Reading an antibody interface against an Actinoplanes DNA-binding protein

The target, a DNA-binding protein from Actinoplanes or one domain of it: MGSRFVGAREIERWFGVSRQRVQQLIARPDWPAPCAVLAMGKIWLHEDIAAWAAEHRPELTPDDDPDDSGRPGA

The starting antibody Fv, with heavy and light variable domains: VH: QVHLVQSGAEVKEPGSSVTVSCKASGGSLSDFAISWVRQAPGQGLEWMGGIFDTNSVTTSAQRFQGRVTFTADESTTTVYMDLSSLRSDDTAVYYCARVGLDIDDGGNIYGDIGFDSWGQGTLVTVSS VL: EIVMTQSPATLSLSSGERATLSCRASRSIYDDLAWYQQKPGQAPRLLIYDASTLETGFSARFAGSGSGTEFTLTISSLQSEDSAIYYCQQNVQLFRYTFGQGTKVEIK

The site combines helical target residues, including R9, E10, R13, R19 and Q23, with loop residues such as F5 and the stretch from A36 to W44. Antibody residues are marked heavy or light and numbered sequentially along each chain; unmarked residues are the target's. Every structure and outcome here is computed, and nothing is measured at the bench. Each mutant is compared with the parent, the best design so far.

With heavy G106K, does the antibody hold the target more firmly? No, about as firmly, the prediction says. This CDR-H3 glycine hydrogen-bonds to K42 through its backbone. The lysine loses that bond and only grazes Q23 and K42, while light R96 gains contact with R4.

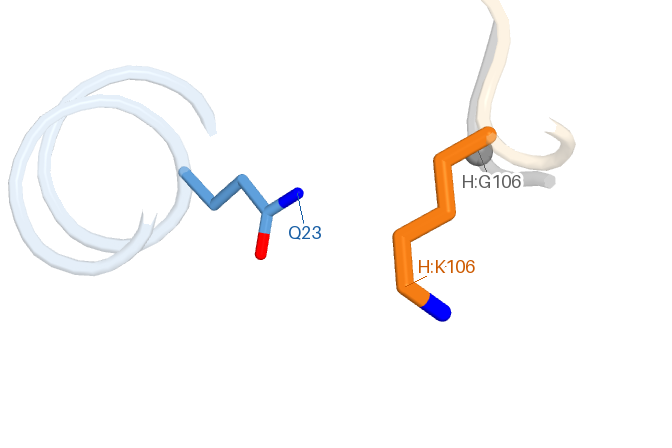
Heavy G106K near target Q23, with the old side chain in gray, the new one in orange and the target in blue. The close-ups each come from a single predicted structure, whose polar contacts are dashed; the text goes by what most predictions agree on, which may be fewer bonds.

Is heavy V57F likely to strengthen binding? No, it is probably neutral. In CDR-H2, the valine rests against F5, and the larger ring also reaches A36, L38 and I43. Losses elsewhere, including the hydrogen bond from light Q93 to D65, may offset that extra hydrophobic contact.

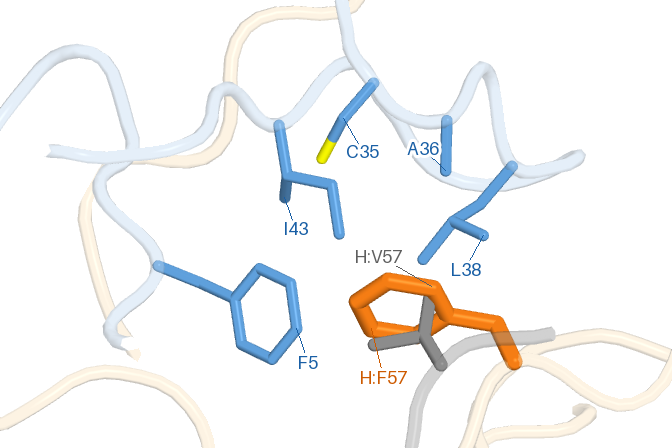
Heavy V57F with target F5, A36, L38 and I43.

Is binding enhanced by light Y30V? No, predicted binding is essentially unaltered. Tyrosine and valine both lie against R13, so this CDR-L1 contact seems not to need an aromatic ring.

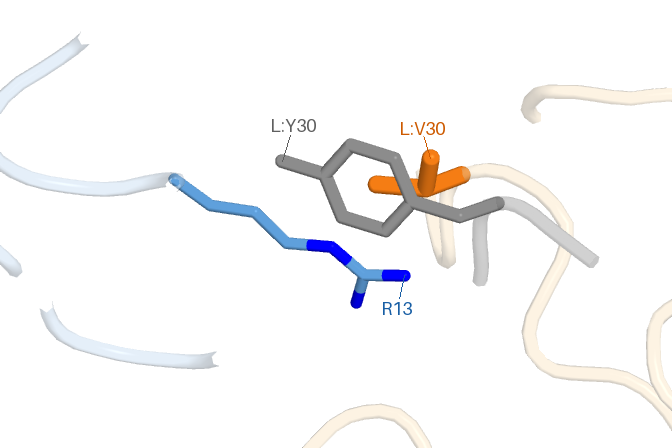
Light Y30V beside target R13.

Does heavy D31E bring stronger binding? No, computed binding matches the parent's. The CDR-H1 aspartate brushes A39 and M40, and glutamate, longer but equally negative, brushes only A39.

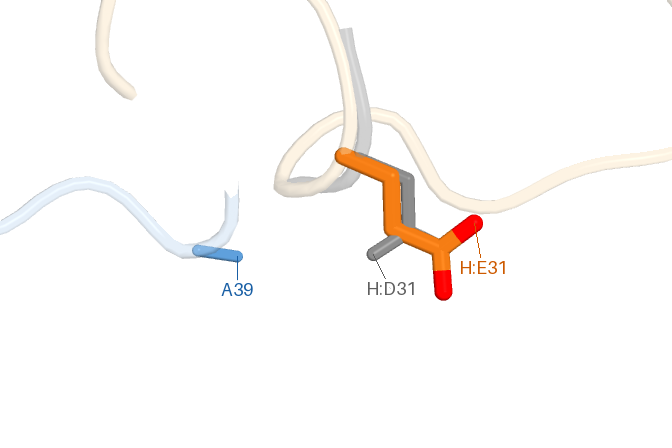
Heavy D31E beside target A39.

Should we expect light R27P to boost binding? No, expect no change. The CDR-L1 arginine forms a salt bridge with D65, whereas proline makes no lasting contact. That ion pair, near the target's tail, apparently contributes little.

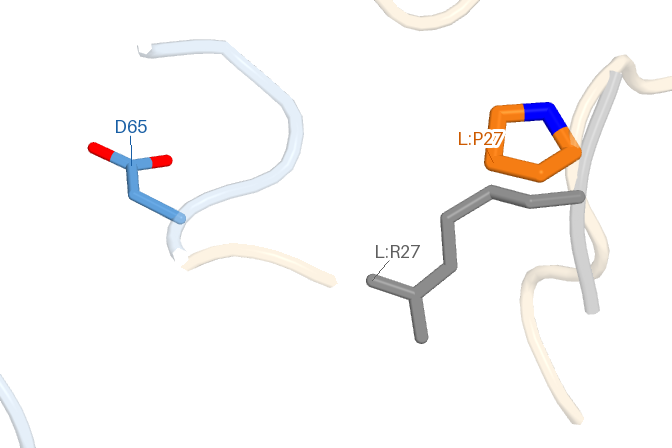
Light R27P with target D65.

Would light V92S give a firmer hold? No, the modelled hold is about the same. Valine and serine alike only skim R9, E10 and R13 from CDR-L3. Heavy D104 loses its hydrogen bond to Q23 at no evident cost.

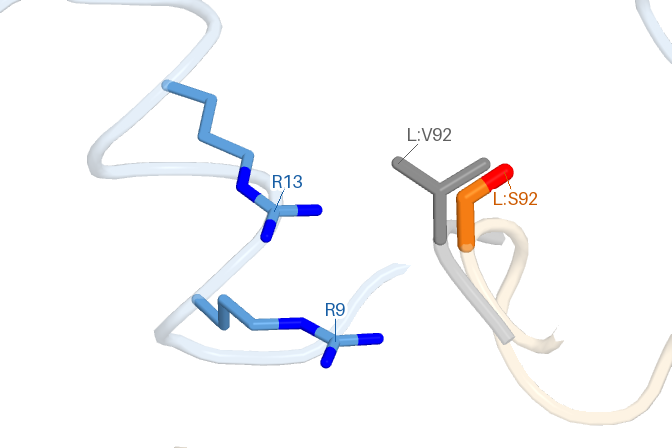
Light V92S near target R9 and R13.

Is heavy Y110F + light Y30D likely to strengthen binding? No, probably neutral. Without its hydroxyl, the CDR-H3 ring keeps A8 and R19 but trades R9 for V22 and Q23. The aspartate turns packing against R13 into a salt bridge, while light R96 comes near the similarly charged R4. Gains and losses may cancel, but we cannot separate them.

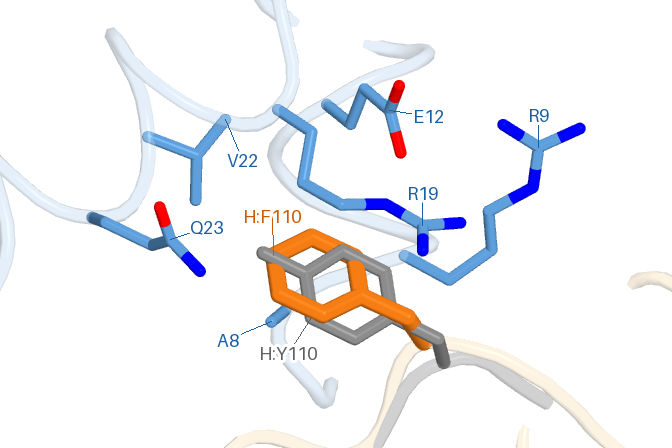
Heavy Y110F among target A8, R9, R19, V22 and Q23.

Is binding enhanced by heavy V57I + heavy D112V? No, it is essentially unaltered in the prediction. Isoleucine keeps F5 and adds A36, so extra bulk here again brings no apparent benefit. In CDR-H3, valine gives up the aspartate's faint contact with R9.

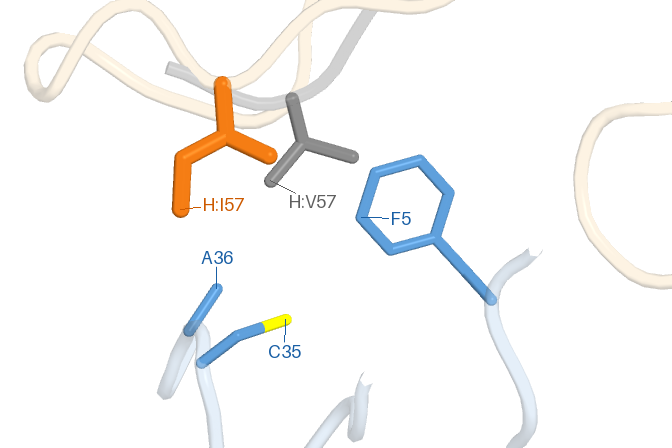
Heavy V57I with target F5 and A36.

Does heavy L101G + light F95L bring stronger binding? Yes, stronger binding is predicted, and this mutant becomes the parent. The CDR-H3 leucine presses against M40, which glycine hardly reaches, and in CDR-L3 leucine meets F5 where phenylalanine meets I43. Heavy F52, heavy T59 and heavy N108 gain contact with L38, F5 and I26 respectively, though some CDR-H3 contacts go. Smaller side chains may let the loops settle better, but neither mutation can claim the credit alone.

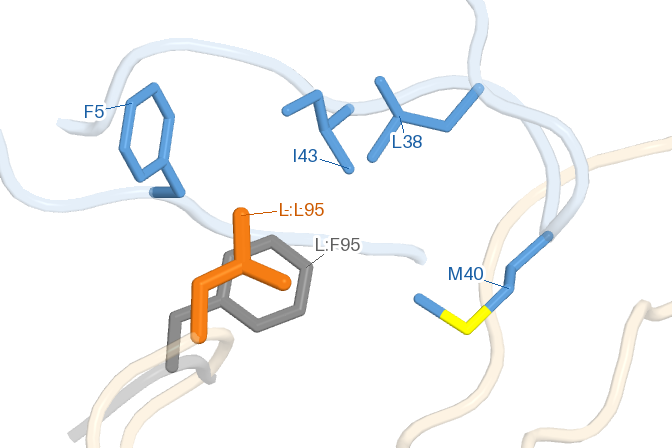
Light F95L among target F5, L38, M40 and I43.

Should we expect light L94E to boost binding? No, expect a decline. Glutamate keeps this CDR-L3 leucine's contacts with F5, V6 and I43, and adds a backbone hydrogen bond to E10. But it places a negative charge near E10 and among hydrophobic groups, which probably costs more than the bond returns.

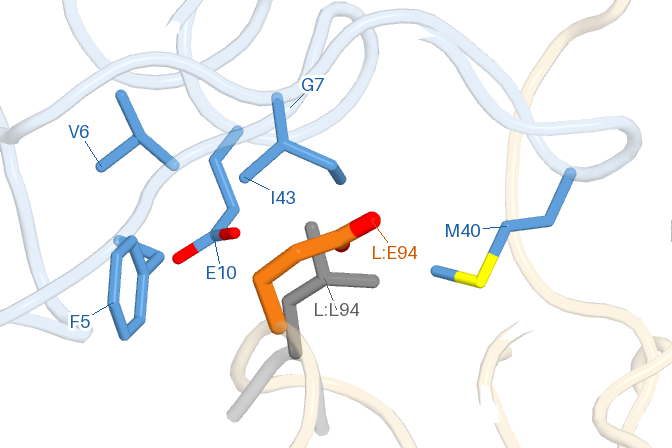
Light L94E with target F5, V6, E10 and I43.

With light D32W, is the target held more firmly? No, far less firmly, by the prediction. The CDR-L1 aspartate forms salt bridges with R9 and R13, which a bulky, neutral tryptophan cannot do. The mutant has no reliable modelled pose, so blaming lost charge or crowding remains an inference.

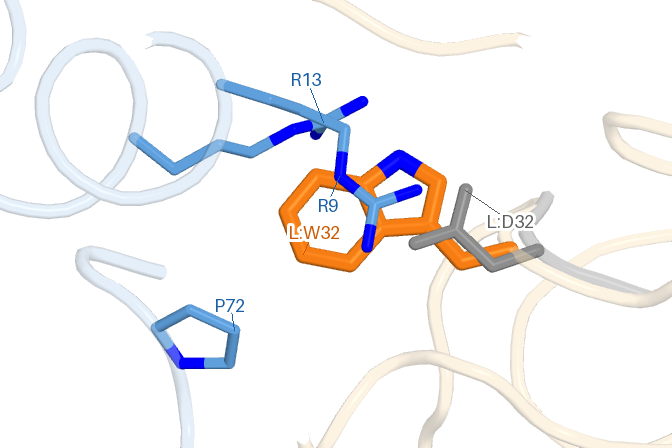
Light D32W with target R9 and R13.

Is heavy G107Y likely to strengthen binding? No, it is probably neutral. The CDR-H3 glycine bonds backbone to backbone with K42, whereas tyrosine leans on Q23 and the pose shifts. Heavy F52 gains F5, A36 and I43 as heavy N108 loses I26 and W44, apparently an even exchange.

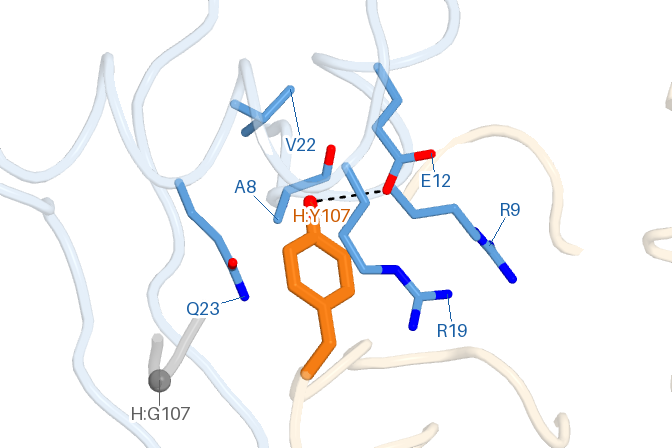
Heavy G107Y near target R19, V22 and Q23, with the old binder laid onto the new pose.

Is binding enhanced by light L95I? No, predicted binding is diminished. Both isomers touch F5, and heavy Y110 even gains a backbone hydrogen bond to R9, so the contacts do not explain the loss. Branching next to the backbone may suit this loop less well.

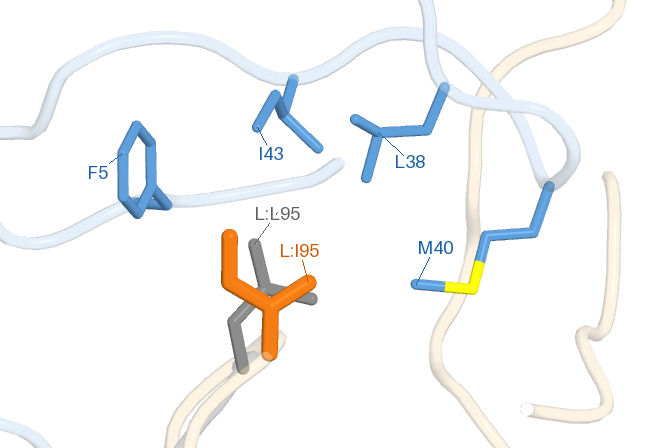
Light L95I among target F5, L38, M40 and I43.

Does heavy D31T bring stronger binding? Yes, computed binding is stronger, and the mutation is carried forward. Threonine, like aspartate, just brushes A39, so the contacts offer no explanation. Since glutamate changes nothing in the earlier design, shedding the negative charge may be what helps.

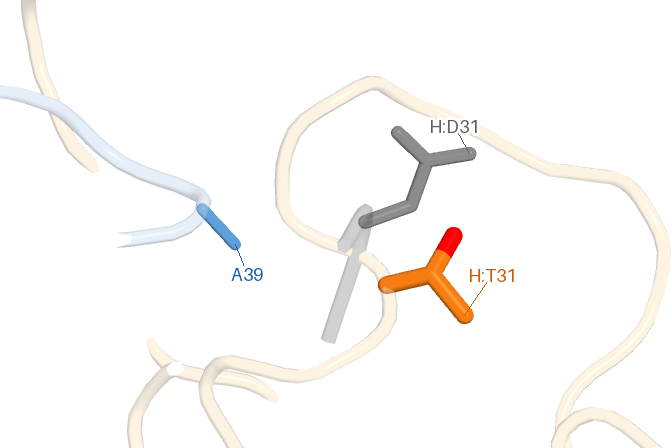
Heavy D31T beside target A39.

Should we expect heavy D112M to boost binding? No, expect a steep decline. The aspartate's slight contact with R9 gives way to methionine lying against M40. Valine is tolerated here in the earlier paired mutant, so the likelier culprit is a long side chain intruding beside M40, rather than lost charge alone.

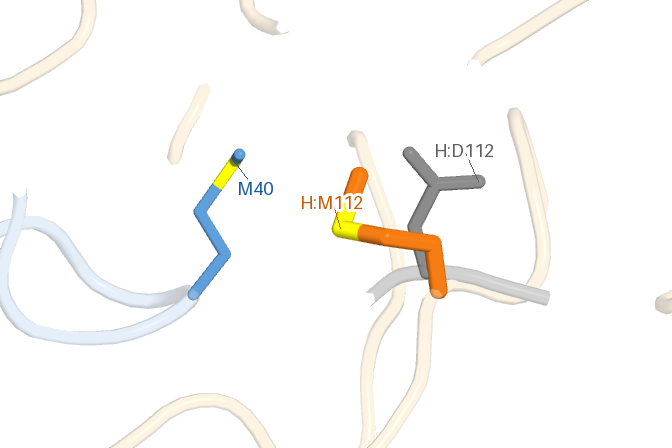
Heavy D112M with target M40.

Would heavy G100R give a firmer hold? Yes, a firmer hold is predicted, and this is the new parent. Neither residue makes lasting contact with the target. Light V92 gains a backbone hydrogen bond to R9 and heavy F52 loses L38, so the effect may be indirect, perhaps through the shape of CDR-H3.

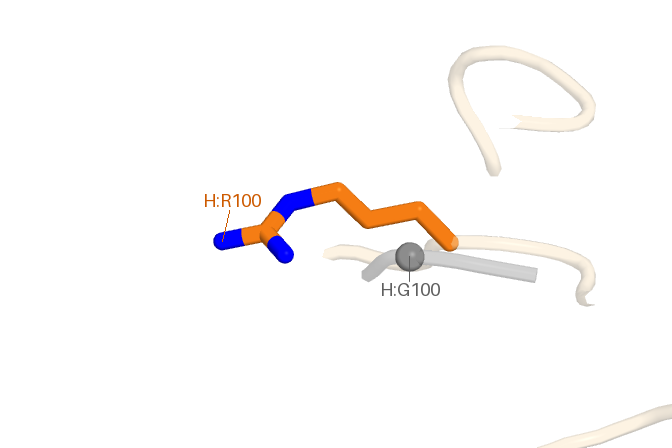
Heavy G100R, with no target residue close enough to be drawn.

Is light V92K + light Y97F likely to strengthen binding? No, probably neutral. Lysine swaps the valine's backbone bond to R9 for contact with D67 and a hydrogen bond to its backbone. Neither aromatic residue at light 97 engages the target steadily.

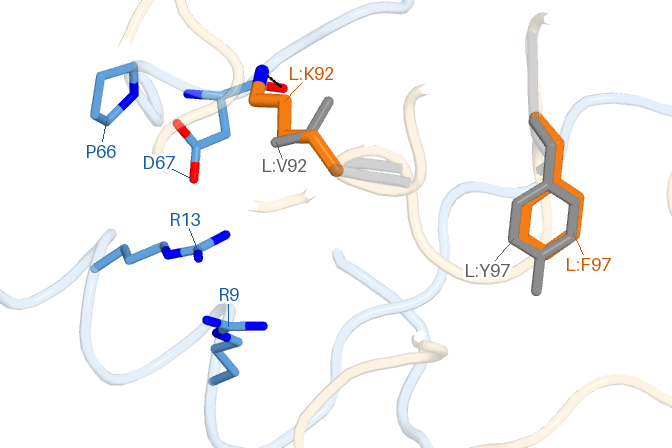
Light V92K + light Y97F with target R9, R13, P66 and D67.

Is binding enhanced by heavy G101L? No, it is diminished in the prediction. The restored leucine presses on M40 again, but heavy A33 loses M40, heavy I103 loses G41, and heavy G106 loses its bond to K42. New backbone bonds elsewhere evidently do not compensate. With this mutation isolated, glycine is favored, probably because it leaves room for its neighbors.

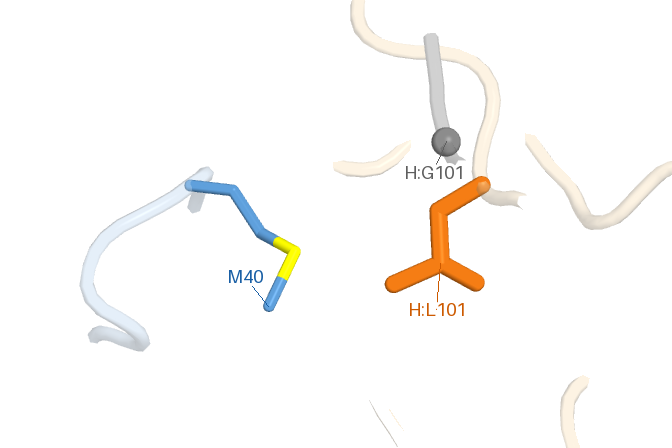
Heavy G101L beside target M40.

The best design overall carries heavy D31T + heavy G100R + heavy L101G + light F95L. Its modelled interface is confident, and it is predicted to bind far better than the start.

Its sequence: VH: QVHLVQSGAEVKEPGSSVTVSCKASGGSLSTFAISWVRQAPGQGLEWMGGIFDTNSVTTSAQRFQGRVTFTADESTTTVYMDLSSLRSDDTAVYYCARVRGDIDDGGNIYGDIGFDSWGQGTLVTVSS VL: EIVMTQSPATLSLSSGERATLSCRASRSIYDDLAWYQQKPGQAPRLLIYDASTLETGFSARFAGSGSGTEFTLTISSLQSEDSAIYYCQQNVQLLRYTFGQGTKVEIK

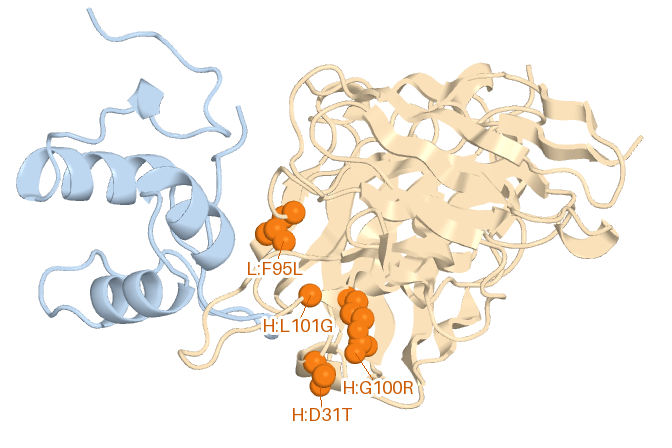
The final complex, with the target pale blue, the binder pale orange and side chains that differ from the start as orange spheres.

So what does this target want? The predictions favor a small acidic residue at light 32, facing R9 and R13, and leucines at light 94 and light 95 against F5. In the final model, heavy A33, heavy V99, heavy I103 and heavy I109 surround M40 with nonpolar side chains, the CDR-H3 backbone bonds to A8 and K42, and heavy Y110 hydrogen-bonds to E12 and R19, though most of these residues go untested singly. Glycine is favored at heavy 101, as are threonine at heavy 31 and arginine at heavy 100, the latter pair for reasons the contacts leave open.

The predictions argue against added bulk beside M40, an acid near E10, tryptophan at light 32 and isoleucine at light 95. Enlarging heavy 57 or reaching for the target's acidic tail brings no predicted gain.